Interviewer: The target is an SsgA family sporulation and cell division regulator from Streptomyces: MSVVEQYTRAHIVTDAEDDPDAVRVVLRYDPDADPLSVQVGLPGPAEWTFSRSLLEDGLRAPAESGDVRVWPCGRVQAVLEFHSPEGVDVVQFDVKSLTRFLLRTYTAEPVRN

The starting binder is a nanobody: QVQLVESGGGLVQPGGSLRLSCAASGFIFRNGIMTWVRQAPGKGPEWIATIYIGGFTLYDDSTKGRFTISRDNAKNTLYLQMTSLKPEDTALYYCAKKKFRRLGSSNGGADYRGPGTQVTVSS

In silico complex, binder last:
Amino acid sequence: MSVVEQYTRAHIVTDAEDDPDAVRVVLRYDPDADPLSVQVGLPGPAEWTFSRSLLEDGLRAPAESGDVRVWPCGRVQAVLEFHSPEGVDVVQFDVKSLTRFLLRTYTAEPVRN
Amino acid sequence: QVQLVESGGGLVQPGGSLRLSCAASGFIFRNGIMTWVRQAPGKGPEWIATIYIGGFTLYDDSTKGRFTISRDNAKNTLYLQMTSLKPEDTALYYCAKKKFRRLGSSNGGADYRGPGTQVTVSS
């Protein structure tokens, strides 16, 4: 049983800078720990766990659950919002990177193949 | 220094319309997550609508179809277009920006609310 880890470039957006910096973000799926959830590791550090279905739904139309919101932004990007008492993290990803990650999570499931 | 100043409130008759403005300064406005909130005397604050980076909007069900949030990034101004106003819409209306967890290079990371503009709907 294999953990899926995907390092991808994403942009952290703030209202204090005009251009967001590209950062390396870790997308993680551990089917032995929780086959229904995914994890996003942000610099700083911060780690978020939320349902894989929220990520899938959010790529098609705005979706939210708890402190996580996912919504499409234009044709090729998606935004993930992570809300905490210290403030919000807003992270823009290429949809292709998120879609590739999701595909890898389904090929790693133990009850499939 | 983050500053938000609302305007456009006033007295209107039921069924009327108003457009509220929120002039913003002290942060990169187009990257702000901006919100309209109202508060009537003796009640807690009530969220109305949020506009996100990229222009996506969310609305509370109670004002859905009657109120429209929008922004003009060139003028650093947030708007709330209100139509079909009812007496229960009477409240102090204020705009707010969300705090980002990572502080930027300046003072742009704090939650801020404006002082508000009064809307009174009465015959």

Where does it sit?

Designer: Its CDR1 loop lies against the target's acidic loop around D15, CDR2 covers the strands bearing R69 and W71, and CDR3 pairs with the target backbone at V88. Numbering runs sequentially along each chain, without an antibody scheme. All structures and outcomes here are computed, by assessing predicted interfaces, and none is measured. Each mutant is compared with the parent sequence, the best design so far.

Interviewer: Binder R102 touches target I12, hydrogen-bonds to the P43 backbone and forms a salt bridge with D89. What does R102F do?

Designer: It is predicted to bind more tightly and becomes the parent sequence. Phenylalanine keeps the I12 contact, while binder R101, already paired with D89, takes over the P43 bond. That neighbor probably makes up for the lost arginine.

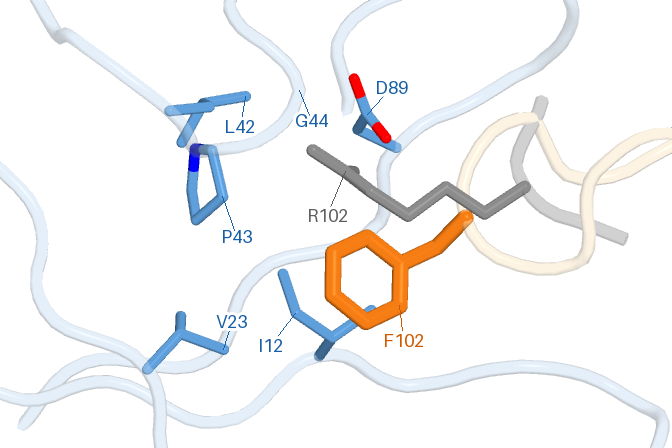
R102F near target I12, P43 and D89, with the old side chain gray, the new one orange and target residues blue. In every panel, a dashed line is a polar contact in that particular model; the text follows the consensus of the predictions, so the two can differ.

Interviewer: Binder G54 only grazes target W71. What about G54D?

Designer: The calculation strongly favors it, and the swap is kept. Aspartate rests against W71 and forms a salt bridge with target R69. That pairing seems to outweigh both the nearby negative charge of target E81 and the loss of binder Y52's hydrogen bond to R69.

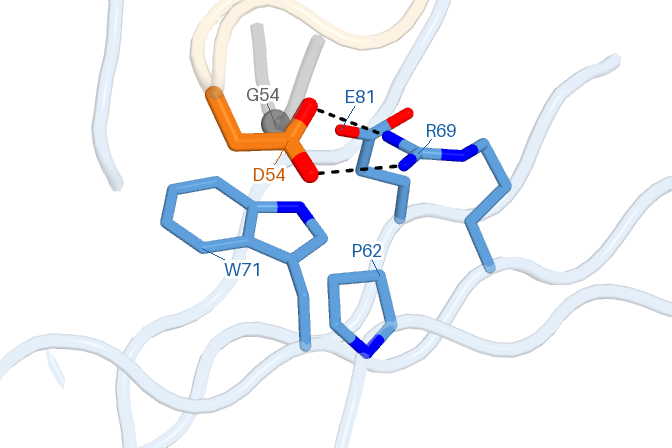
G54D with target R69, W71 and E81.

Interviewer: Take I33Y, F100S and L103Q together. Binder I33 touches target V88, F100 spans V13 to D15 plus V88 and V90, and L103 meets T14 and A16.

Designer: This mutant is disfavored. Tyrosine hydrogen-bonds to target E81 and glutamine to D15, but serine makes little contact, and binder R101 loses its backbone pairing with V88. Those losses may dominate, though no single swap can be blamed.

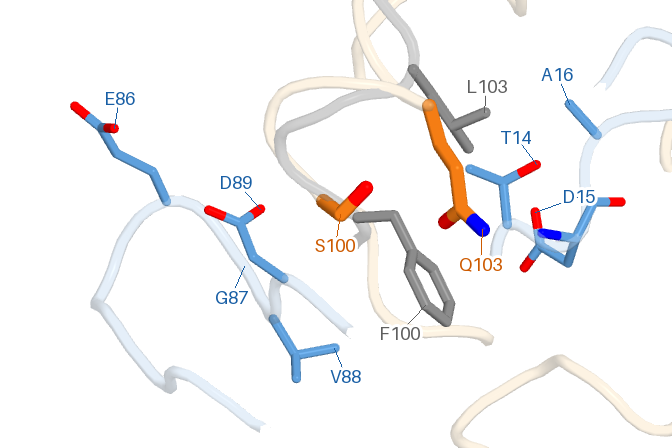
F100S and L103Q near target T14, D15 and V88.

Interviewer: What about L58K, F100E and F102R? Binder L58 skims target E64, F100 has that broad footprint, and F102 touches I12, P43 and D89.

Designer: Tighter binding is predicted, so all three enter the parent sequence. Lysine forms a salt bridge with E64, glutamate hydrogen-bonds to target T14 and the D15 backbone, and the restored arginine also bonds to T14. Together, these polar contacts plausibly repay the lost packing.

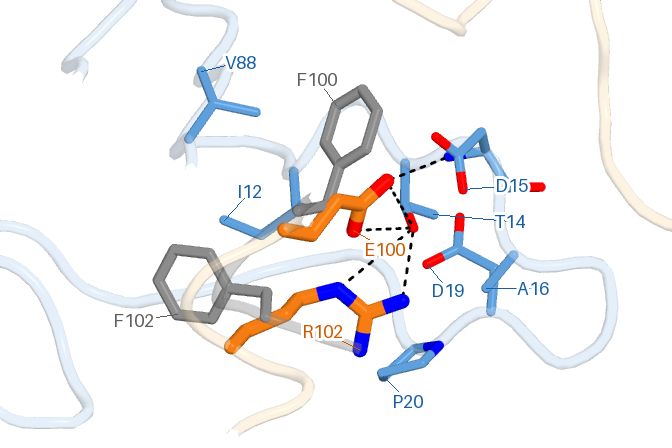
F100E and F102R near target I12, T14 and D15.

Interviewer: Binder K97 lies against target D15 in a salt bridge. How does K97H fare?

Designer: It is predicted to bind more weakly. Histidine still touches D15 and hydrogen-bonds to it, but being mostly uncharged, it probably complements the acid less well.

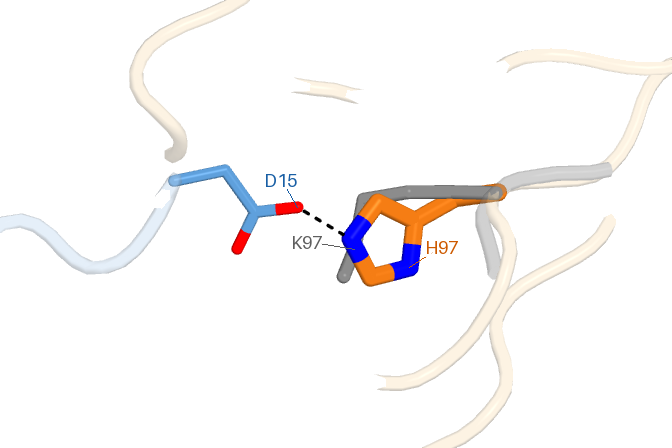
K97H beside target D15.

Interviewer: Binder D54 pairs with target R69 and touches W71. What happens with D54S?

Designer: The calculation strongly disfavors it and finds no reliable placement for the nanobody. Losing the salt bridge is a likely contributor, but there are no trustworthy new contacts to inspect.

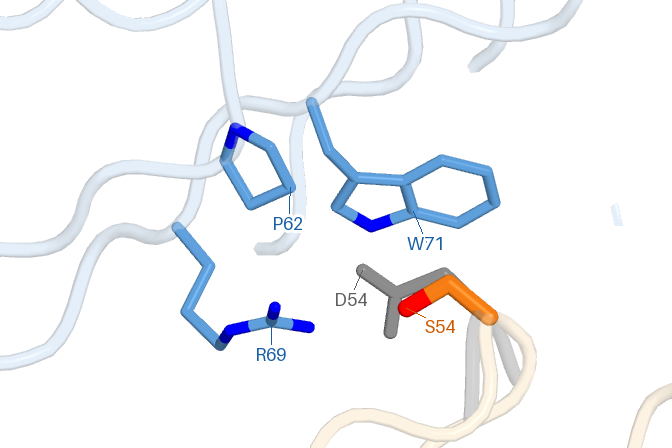
D54S laid onto the parent's pose, with target P62, R69 and W71.

Interviewer: And K58V, where the binder's lysine pairs with target E64?

Designer: Predicted binding weakens. Valine makes no consistent contact, presumably because it lacks the length and charge to engage E64. This suggests that the lysine contributes in its own right.

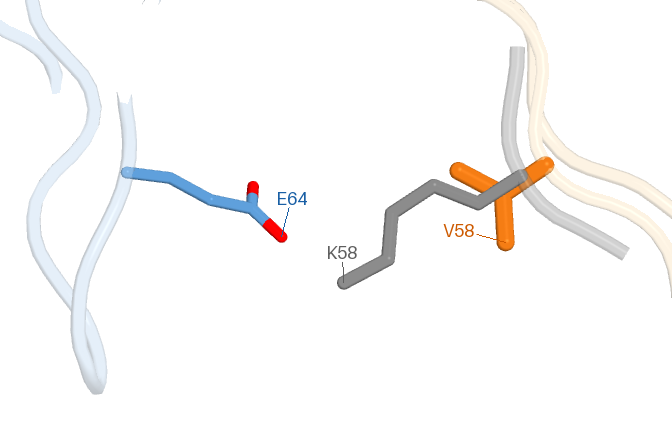
K58V beside target E64.

Interviewer: Binder F27 rests against target D15. What does F27R give?

Designer: A mutant that is heavily disfavored, with no dependable bound arrangement. Arginine might seem suited to an acidic loop, but the phenyl ring may supply packing or a CDR1 shape that charge cannot replace.

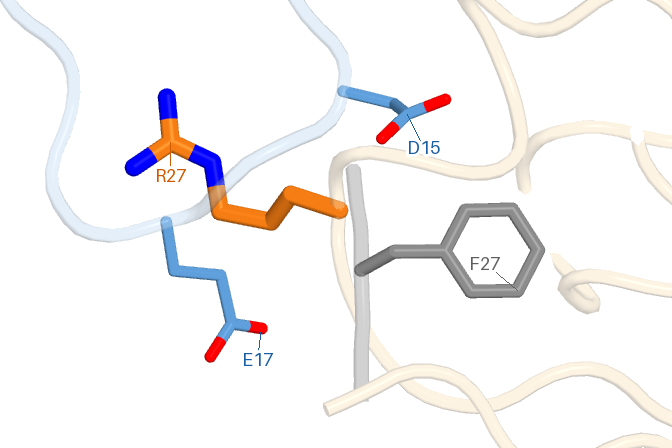
F27R overlaid on the parent's pose, near target D15 and E17.

Interviewer: What about F27H, at that same contact with target D15?

Designer: It is predicted to bind far more weakly. Histidine still touches D15, and only binder R102's bond to target T14 disappears, so the contacts don't explain such a large drop. Both swaps are consistent with a need for a hydrophobic residue here.

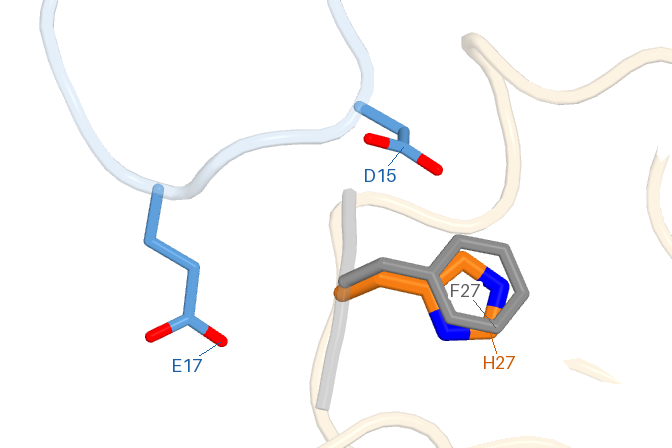
F27H near target D15 and E17.

Interviewer: Back at binder D54, against target R69 and W71, how does D54L do?

Designer: It is strongly disfavored, and the complex cannot be modelled with confidence. Like serine, leucine cannot form the salt bridge. Since the original glycine does allow a bound pose, lost charge may not be the whole explanation.

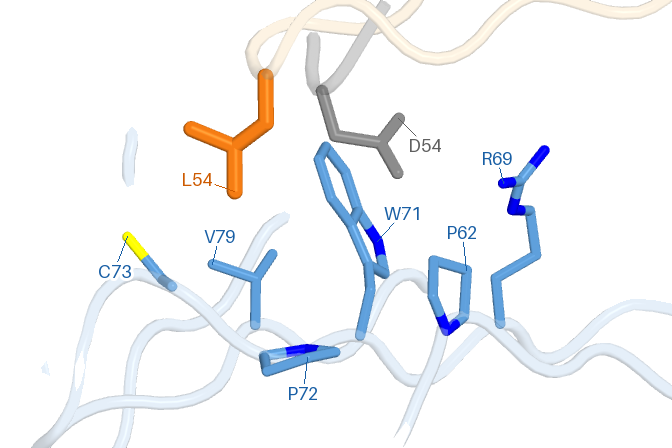
D54L with target P62, R69 and W71.

Interviewer: Binder E100 hydrogen-bonds to target T14 and the D15 backbone, close to D15's negative charge. What does E100K do?

Designer: Predicted binding is about the same, so glutamate stays. Lysine forms a salt bridge with D15 and touches target V13, T14 and V88, while binder N31 and R102 lose contacts with that loop. The gains and losses may cancel.

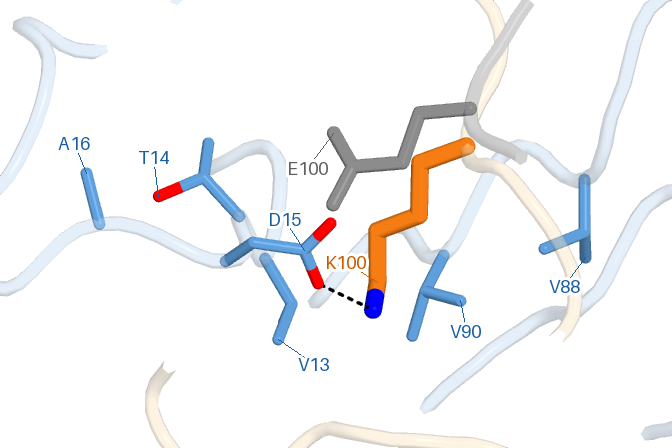
E100K among target V13, T14, D15 and V88.

Interviewer: Binder F56 leans on target R69. What about F56K?

Designer: The calculation has no real preference, and phenylalanine remains. Lysine also lies against R69, so its long hydrocarbon stem may substitute for the ring despite the like charges.

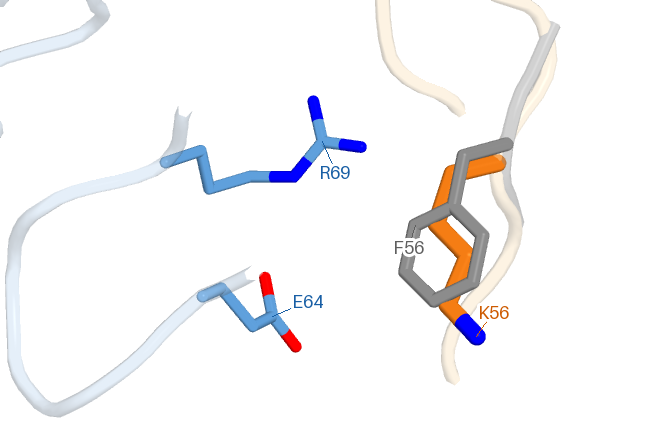
F56K near target E64 and R69.

Interviewer: Binder R101 forms a salt bridge with target D89, bonds to the P43 and V88 backbones, and touches E86 and G87. How does R101F compare?

Designer: Much weaker binding is predicted. Phenylalanine preserves the packing and the V88 backbone pairing, but loses the salt bridge and the P43 bond. Filling the space apparently cannot replace those polar interactions.

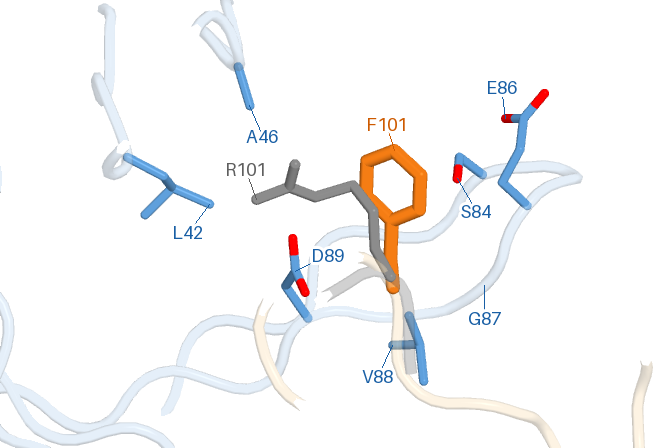
R101F with target E86, G87, V88 and D89.

Interviewer: Consider F56Y, K98Y and E100F. Binder F56 touches target R69, K98 brushes D15 and V88, and E100 bonds to T14 and D15.

Designer: The calculation disfavors the combination. Binder Y56 hydrogen-bonds to target E64, Y98 meets H83, and F100 regains its broad footprint. However, binder N31, K97 and R101 each lose a contact, so the added rings may collectively disturb their neighbors.

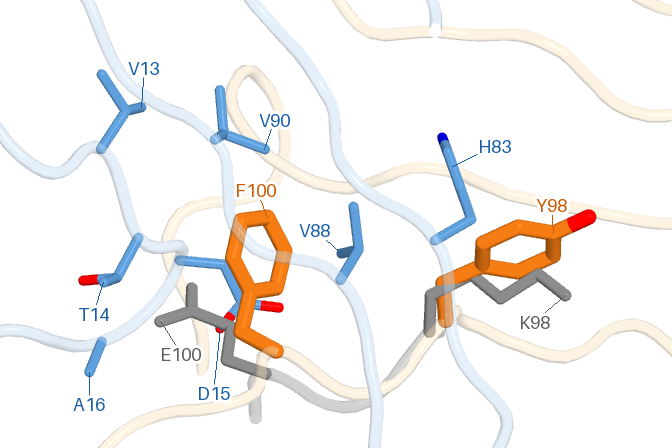
E100F and K98Y near target D15, H83 and V88.

Interviewer: What if E100P replaces the binder glutamate that bonds to target T14 and D15?

Designer: That mutant is predicted to bind more weakly. Proline only skims target D15 and E86 through V88. Unlike glutamate or lysine, it hardly engages the T14 loop, and its rigid backbone may also constrain CDR3.

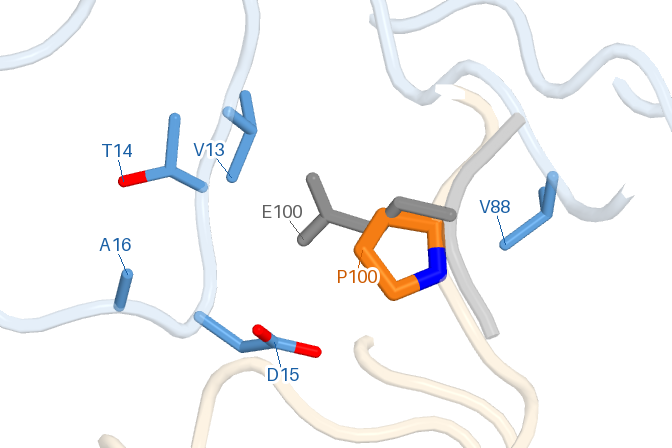
E100P near target T14, D15 and V88.

Interviewer: And R101T, replacing the binder arginine that reaches target P43 and D89?

Designer: It is disfavored by the calculation. Threonine loses both interactions but hydrogen-bonds to the target backbone at G87 and V88, which may explain why it costs less than phenylalanine.

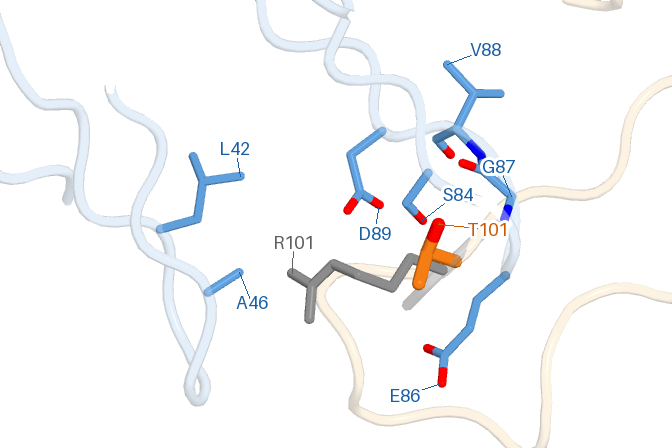
R101T with target G87, V88 and D89.

Interviewer: Binder Y52 sits against target R69 and H83. What follows from Y52N?

Designer: Predicted binding falls sharply. Asparagine touches target W71 instead, and binder I53 loses contact with target V90. The smaller side chain probably cannot span the surface that the ring covers.

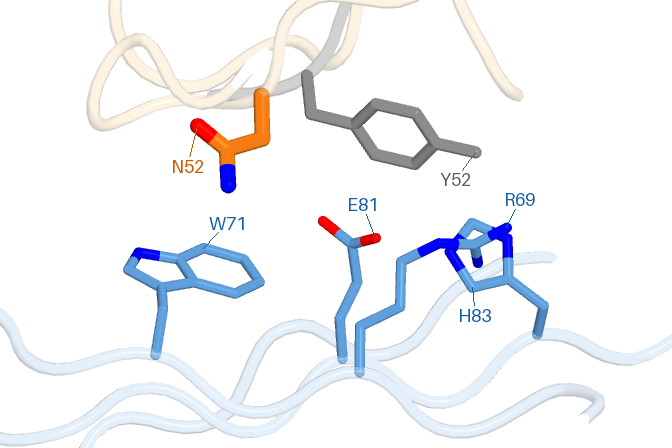
Y52N among target R69, W71, E81 and H83.

Interviewer: How about Y52Q, E100Q and R101N together? The old residues' target partners include R69 and H83, T14 and D15, and P43 and D89, respectively.

Designer: The calculation strongly disfavors this mutant. Binder Q52 keeps only R69, Q100 bonds to the target's V13 backbone, and N101 offers D89 a hydrogen bond in place of a salt bridge. Losing both the ring and the positive charge may be responsible, but the effects cannot be separated.

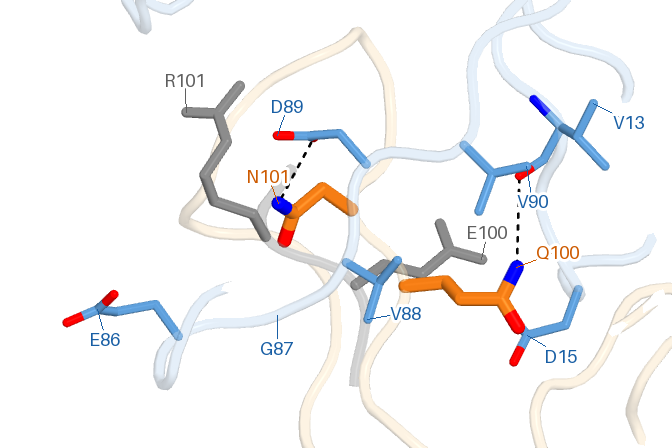
R101N and E100Q near target V13, V88 and D89.

Interviewer: What about Y52F, which removes the hydroxyl from the binder ring touching target R69 and H83?

Designer: Predicted binding is essentially unchanged, and the parent sequence keeps tyrosine. Phenylalanine holds both contacts, suggesting that the ring matters and the hydroxyl is dispensable.

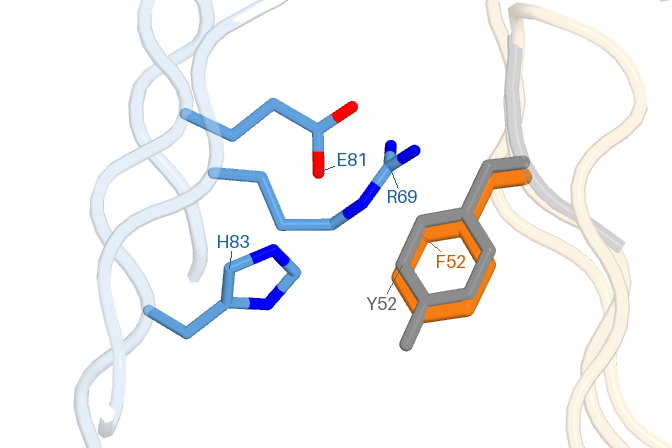
Y52F with target R69, E81 and H83.

Interviewer: Which design ranks highest overall?

Designer: The one carrying G54D, L58K and F100E, with position 102 back to arginine. It is predicted to bind far more tightly than the start: QVQLVESGGGLVQPGGSLRLSCAASGFIFRNGIMTWVRQAPGKGPEWIATIYIDGFTKYDDSTKGRFTISRDNAKNTLYLQMTSLKPEDTALYYCAKKKERRLGSSNGGADYRGPGTQVTVSS

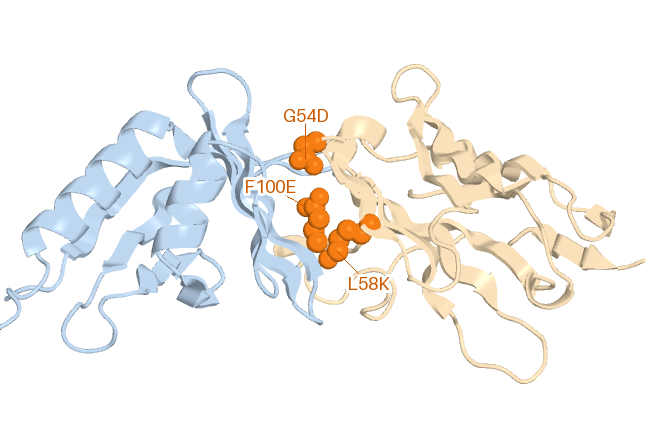
The whole final complex, with the target pale blue, the binder pale orange and side chains that differ from the start as orange spheres.

Interviewer: So what does this target want from a binder?

Designer: The predictions favor charges matched to particular partners: binder D54 with target R69, K58 with E64, K97 with D15, and R101 with D89. They also favor phenylalanine at binder position 27 and an aromatic ring at 52, in a pose where CDR1 pairs with the target backbone at D15 and CDR3 at V88.

There is more freedom at binder position 56, which accepts phenylalanine or lysine, and at 100, where either glutamate or lysine reaches the target's T14 loop. The predictions argue against proline at 100, a small polar residue at 52, arginine or histidine at 27, and giving up any of those four salt bridges, even when the replacement still touches the target.